# Designing a nanobody against HypA

The target is the hydrogenase maturation nickel metallochaperone HypA from Pseudaquidulcibacter saccharophilus.

Target sequence: MSICESVLEHIEAICKRENATKVKKVILEIGCFAGVENDALHFCFDAISNGTTAEGATLEIMDQCGSATCFECSENFETNDRLSLCPKCGSGRIMVNGGDALRIKNLEVV

Starting nanobody, numbered sequentially along the chain: QVQLQESGGGLVQAGGSLRLSCAVSGSIISLYDMDWYRQAPGKQRELVASLTTDGSTNYADSVKGRFTITRDNAKNTVYLQMNSLKPEDTAVYYCHAQQATIQGRGPPPDYWGQGTQVTVSS

A model of the two together, with the target as the first chain:
Amino acid sequence: MSICESVLEHIEAICKRENATKVKKVILEIGCFAGVENDALHFCFDAISNGTTAEGATLEIMDQCGSATCFECSENFETNDRLSLCPKCGSGRIMVNGGDALRIKNLEVV
Amino acid sequence: QVQLQESGGGLVQAGGSLRLSCAVSGSIISLYDMDWYRQAPGKQRELVASLTTDGSTNYADSVKGRFTITRDNAKNTVYLQMNSLKPEDTAVYYCHAQQATIQGRGPPPDYWGQGTQVTVSS
């Protein structure tokens, strides 16, 4: 199941719980390490939402930075690069521990 | 920004009932796994009840059969109905929301209310 299909499936489940008949706006949070191309997601979502409660909905994407912890100094920092160095001590011994997520931040429905 | 506001706590005699409410603002509750936690003085915060977005519930053994978690999507509110209350249920009760994740492994964002005191007298 593609990520685009998973997003639509979640939206439809929410609409059932809300007894909503139409989605006006979808706001997604997408991490920089989620492996999602924003333009491809826009295109795919427009295509598969036809004939669903989400047809014609505005899709807004909020990008999120990744996060990492340094093994040498325990500094927590934001990064968009899995190979970055710790900004405090310069060590390459880091653990990327966030930024791979995709979440529905909000929906506007009627 | 997502905010949680608890209400409905108070003083009640053993065997009595209370219903706690958690009003959510800034987003719709059907996007969240909603939980109730409690913390008695000198004890660790413990999970009391949980309600996933798909409607599945789970309860601590100490409250099964006495407490019920529900939600009202139209009012954007989660409830904890507490029946047959015991002095051991005395605690601060906290509402907790955790954002559901479509993809990803890191801990999802979560949100806490300020808590409401429940005191059960004998």

Every structure and binding outcome here is a prediction from a modeled interface, not a measurement.

1. With T53D/I102W, predicted association is strongly disfavored relative to the parent, the starting design. Binder T53 in CDR2 hydrogen-bonds through its backbone to target R17, while I102 in CDR3 nestles between a target helix (V7, H10) and strand (L102, I104). Tryptophan may be too large there, but the variant has no reliable pose, and either mutation could be responsible.

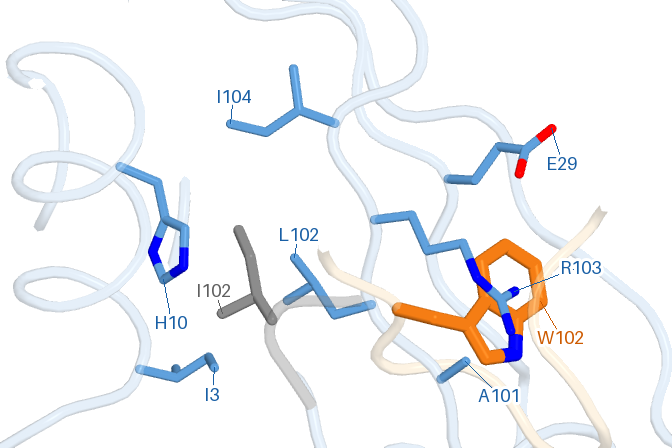
I102W laid onto the parent's pose near target H10, L102 and I104, with the old side chain gray, the new orange and target residues blue. These views use one predicted model apiece and draw its polar contacts as dashes; a bond that most other predictions lack is treated as absent in the text.

2. The predicted effect of I102L is that binding barely changes. Leucine touches the same four target residues and keeps the backbone hydrogen bond to target L102, suggesting that either aliphatic shape fits. The parent keeps isoleucine.

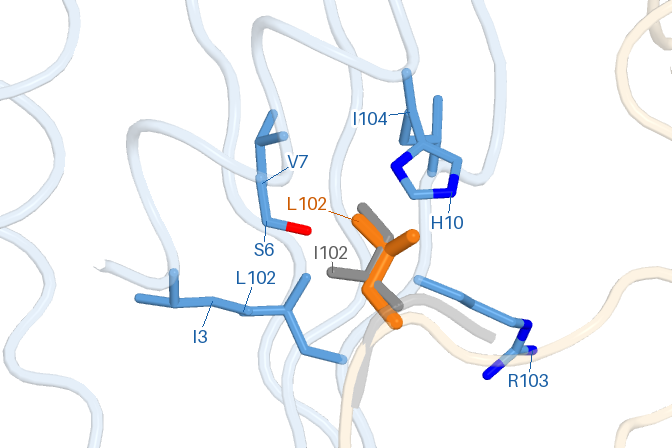
I102L among target V7, H10, L102 and I104.

3. In the model, Q103F/G106Y in CDR3 seems favorable to binding. Phenylalanine gives up glutamine's hydrogen bond to target A34 but adds nonpolar contact with target A34 and L102, alongside I3. Where glycine made little contact, tyrosine lies along target V96, N97, G98 and D100 and hydrogen-bonds to the V96 backbone. Binder R105 also gains a salt bridge to target D100. The added packing plausibly helps, and both mutations enter the parent.

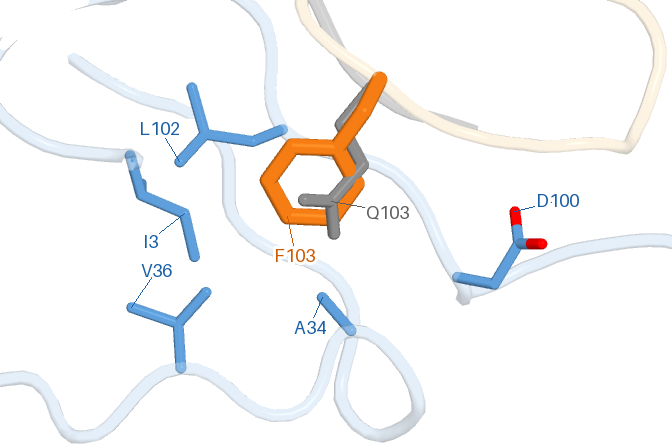
Q103F beside target I3, A34, V36 and L102.

4. Carrying F103Y/G104L, the binder is predicted to be severely impaired, and it has no dependable pose. A hydroxyl may disturb the nonpolar site around binder F103. Alternatively, the loop may need the flexibility of G104, which only grazes target D100 and A101.

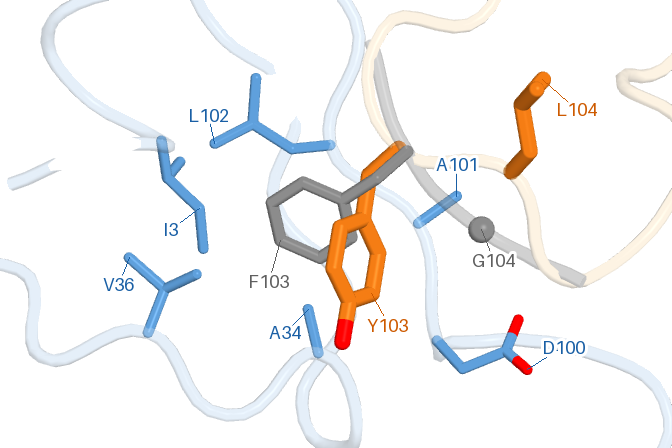
F103Y/G104L near target I3, A34, D100 and A101.

5. For S30R/Y106F, computed binding drops sharply. Binder S30 in CDR1 hydrogen-bonds to target R17 and E18, so arginine brings bulk and positive charge near another arginine. Phenylalanine lacks the hydroxyl for bonding to target V96. Without a trustworthy pose, both explanations remain guesses.

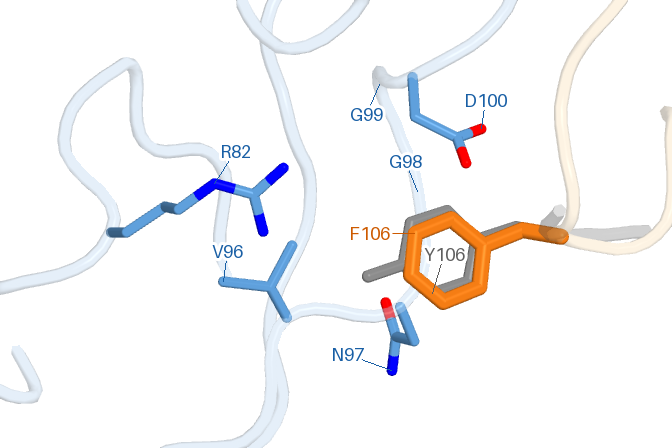
Y106F near target V96, N97, G98 and D100.

6. The binder bearing G26P/I102Y is expected to engage the target less tightly than the parent. Binder position 26 stays marginal. Tyrosine loses all of isoleucine's contacts, including the backbone bond, and rests on target A101 and R103 instead. Together with variant 1, this suggests that aromatic rings fit poorly here.

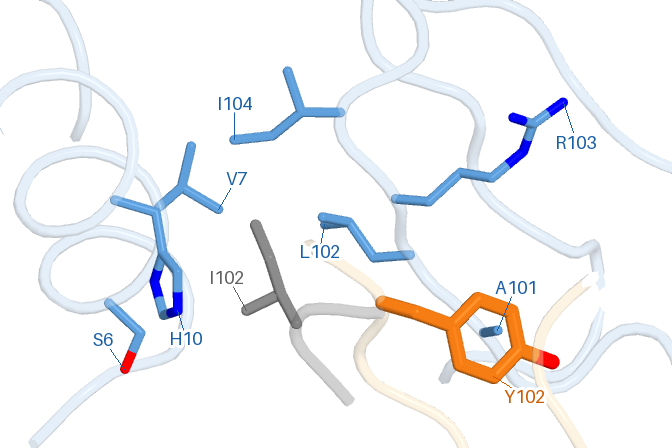
I102Y with target H10, A101, L102 and R103.

7. With G104Q/Y106S, predicted association is heavily disfavored, and no convincing pose emerges. The binder loses both a flexible glycine and the ring covering target V96, N97 and G98. Either loss could matter.

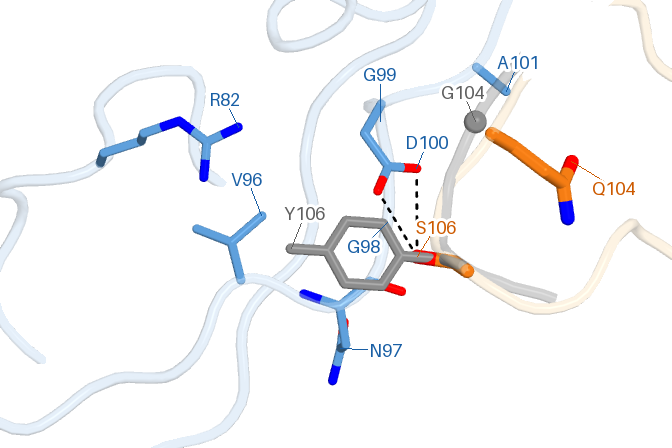
G104Q/Y106S near target V96, G98, D100 and A101.

8. The likely effect of S30A/T101I is that predicted binding gets weaker. Each mutation removes a hydroxyl. Alanine still touches target E18 but no longer hydrogen-bonds to it or to R17, and isoleucine leans on target R103 without threonine's hydrogen bond. These charged partners probably favor polar neighbors.

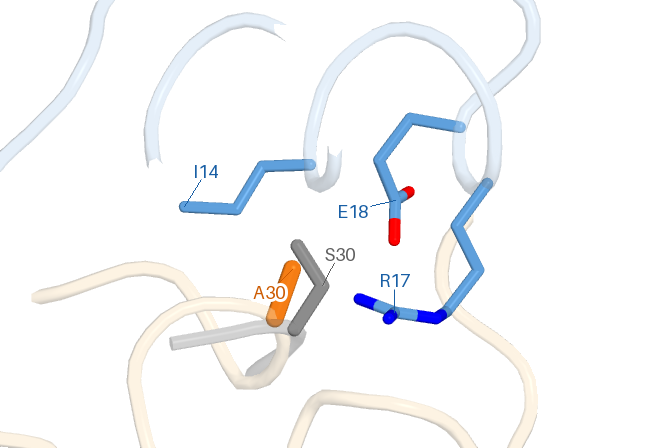
S30A beside target I14, R17 and E18.

9. Y32M/Y106A appears unfavorable to modeled binding. Binder Y32 only brushes target K105, and methionine makes no lasting contact. Alanine forms backbone hydrogen bonds to target D100 and R103, but the ring's packing disappears, as does binder R105's salt bridge. The tyrosine at 106 seems the costlier loss.

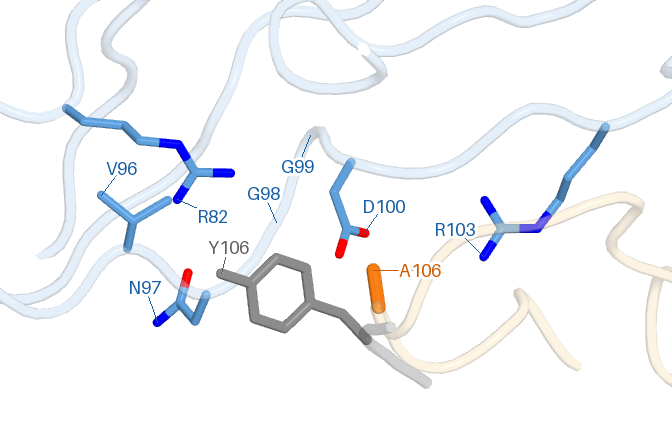
Y106A with target V96, G98, D100 and R103.

10. Carrying A100I in CDR3, the binder improves in predicted binding. Alanine scarcely reaches target R103, and isoleucine only skims target H10 and R103, while binder S30 loses its backbone bond to target R17. The contacts do not explain the gain. A100I joins the parent.

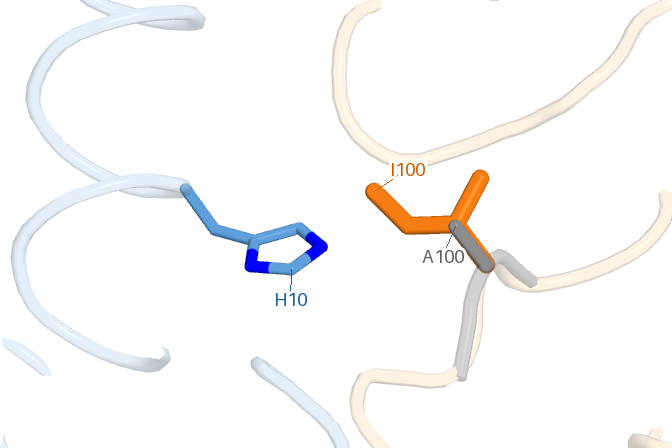
A100I near target H10.

11. For S27K/T53S, computed binding goes up. In CDR1, lysine keeps the hydrogen bond to the target K105 backbone, and its longer chain also lies against target N106. Serine keeps the backbone bond to target R17 and adds one from its side chain. Either addition could help, and both mutations carry forward.

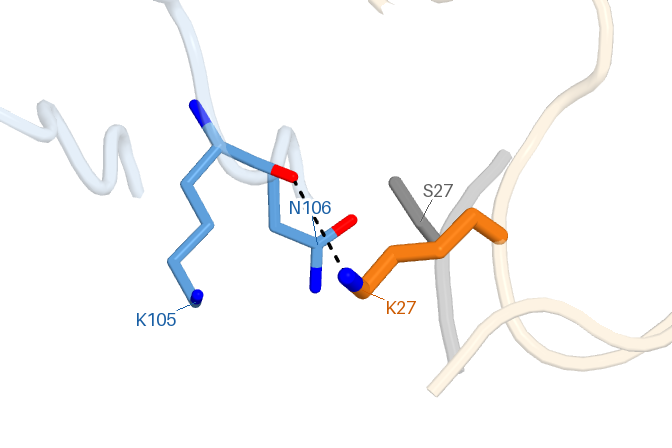
S27K beside target K105 and N106.

12. The binder bearing I28W/F103Y is expected to engage the target far less tightly than the parent. Tryptophan extends binder position 28's contact from target E18 to I14 and V109, but binder K27, S30 and L31 each lose an interaction, as though CDR1 were crowded. Tyrosine gains a hydrogen bond to target A34 but loses the contact with V36 that the parent's phenylalanine now makes. Extra contacts at one position need not help overall.

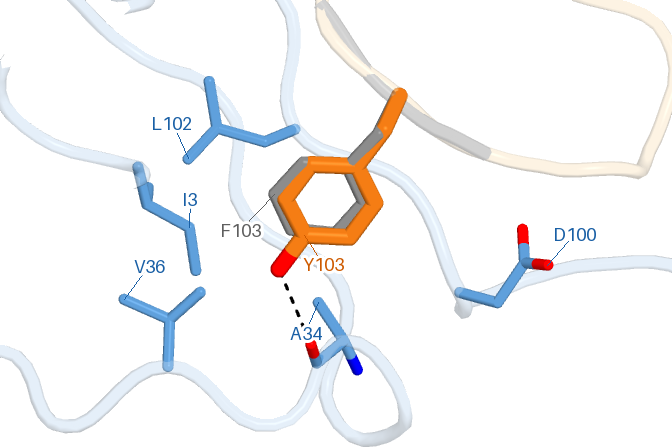
F103Y among target I3, A34, V36 and L102.

13. With I29R/F103Q, predicted association is strongly disfavored. Binder position 29 hardly meets target E18 before or after, yet K27 loses its contacts, so arginine may unsettle CDR1. Glutamine recovers its hydrogen bond to target A34 but sheds packing against A34, V36 and L102, consistent with a site that prefers a nonpolar ring.

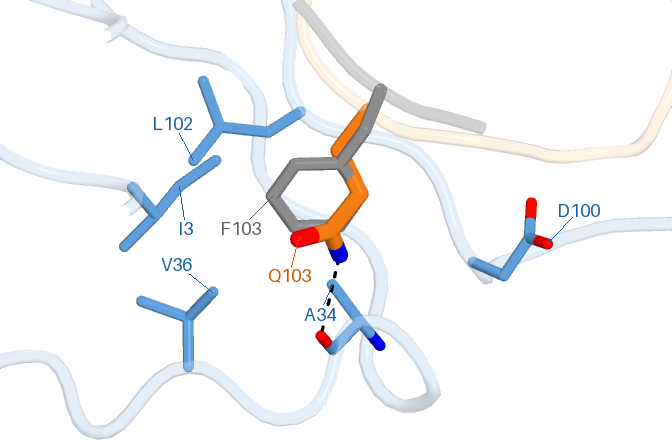
F103Q among target I3, A34, V36 and L102.

14. The expected effect of S53P/Y106T is that binding weakens. Proline touches target R17 and keeps the backbone bond but cannot supply serine's side-chain bond. Threonine hydrogen-bonds to target D100 and R103, yet packs only against G98. As with alanine, new polar contacts apparently fail to replace the ring.

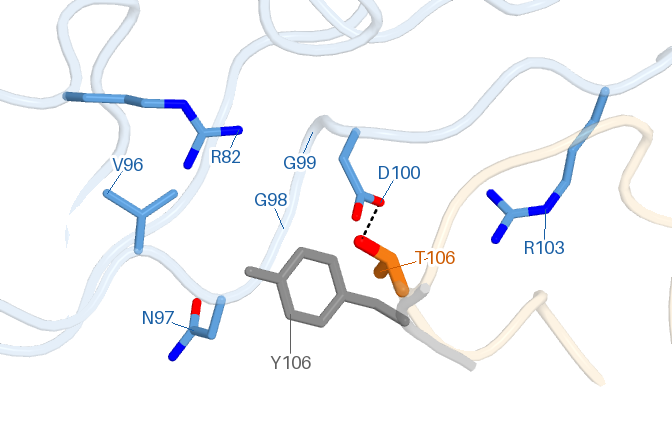
Y106T with target V96, G98, D100 and R103.

15. I28E/I29H seems highly unfavorable to modeled binding. Glutamate abandons isoleucine's contact with target E18, possibly through charge repulsion, and histidine finds no steady partner. Binder K27 again lets go of target K105 and N106, suggesting that these isoleucines help position CDR1.

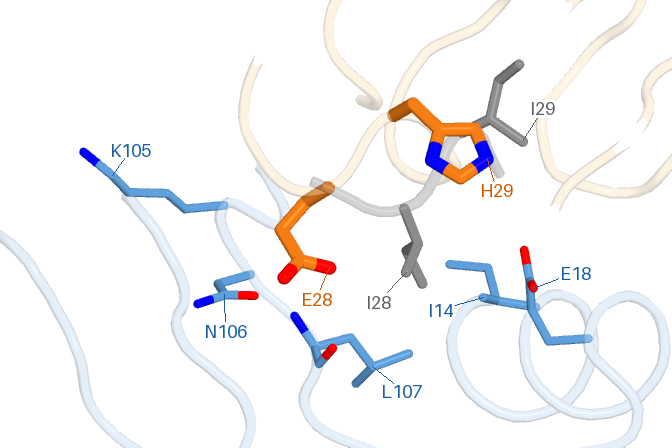
I28E/I29H near target E18, K105 and N106.

16. Carrying I100L/T101I, the binder is impaired in predicted binding. Binder position 100 remains peripheral with leucine. Isoleucine at 101 forfeits the hydrogen bond to target R103, as in variant 8, making that loss the likelier cause.

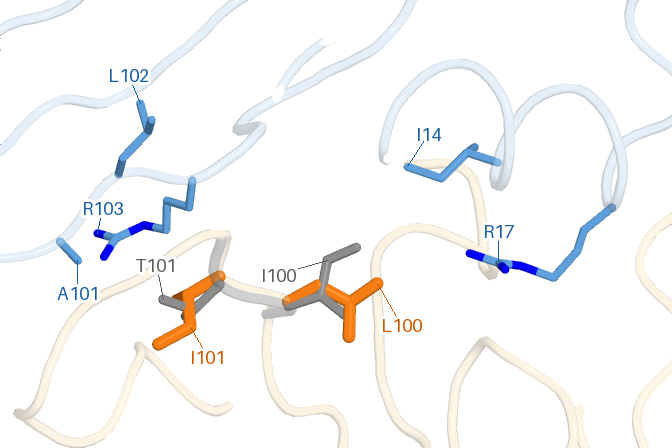
I100L/T101I near target I14, R17 and R103.

17. For Q99E/F103W, computed binding goes down. In CDR3, glutamate trades glutamine's hydrogen bond to the target I104 backbone for a salt bridge to target K105, while approaching the like-charged target E29. Tryptophan keeps the backbone bond to target L102 but loses all of phenylalanine's packing, perhaps because it is too large.

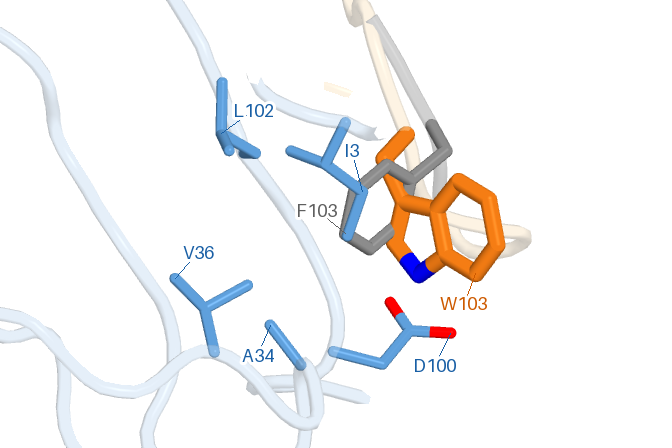
F103W near target I3, A34, V36 and L102.

18. The binder bearing T101W is expected to engage the target much less tightly than the parent. Tryptophan rests on target R103 without threonine's hydrogen bond. Binder K27 also loses its bond to target K105, and Y106 its packing on target V96, so the bulky ring probably shifts the wider interface.

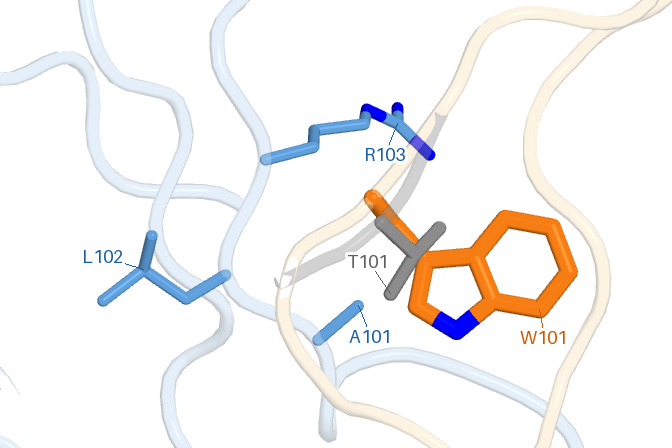
T101W beside target A101, L102 and R103.

The best design is variant 11, which carries S27K/T53S/A100I/Q103F/G106Y. It has a confidently modeled interface and is predicted to bind far better than the starting nanobody.

Final sequence: QVQLQESGGGLVQAGGSLRLSCAVSGKIISLYDMDWYRQAPGKQRELVASLTSDGSTNYADSVKGRFTITRDNAKNTVYLQMNSLKPEDTAVYYCHAQQITIFGRYPPPDYWGQGTQVTVSS

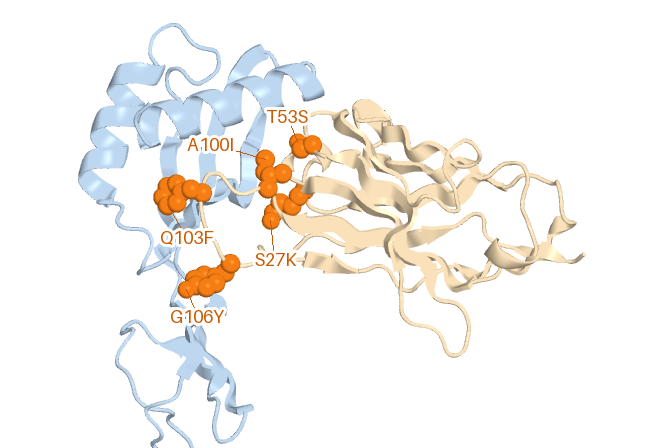
The final complex, with the target pale blue, the binder pale orange and side chains that differ from the start as orange spheres.

For this target, the predictions favor a CDR3 that pairs its backbone with target L102 and presents closely sized side chains. They prefer isoleucine or leucine at binder 102 between helix and strand, phenylalanine at 103 on the nonpolar I3, A34 and V36 patch, and tyrosine at 106 along target V96, N97 and G98. Binder Q99 and T101 supply hydrogen bonds to target I104 and R103, and R105 pairs with target D100. Isoleucine at binder 100 is predicted to help, for unclear reasons.

Outside CDR3, the predictions favor serines at binder 30 and 53 facing target E18 and R17, lysine at 27 beside target K105 and N106, and isoleucines at 28 and 29. They argue against aromatics at binder 101 or 102, tyrosine, tryptophan or glutamine at 103, small residues at 106, replacing G104, and bulk or charge at 28 to 30. Most of these preferences come from paired mutations, so individual contributions remain uncertain.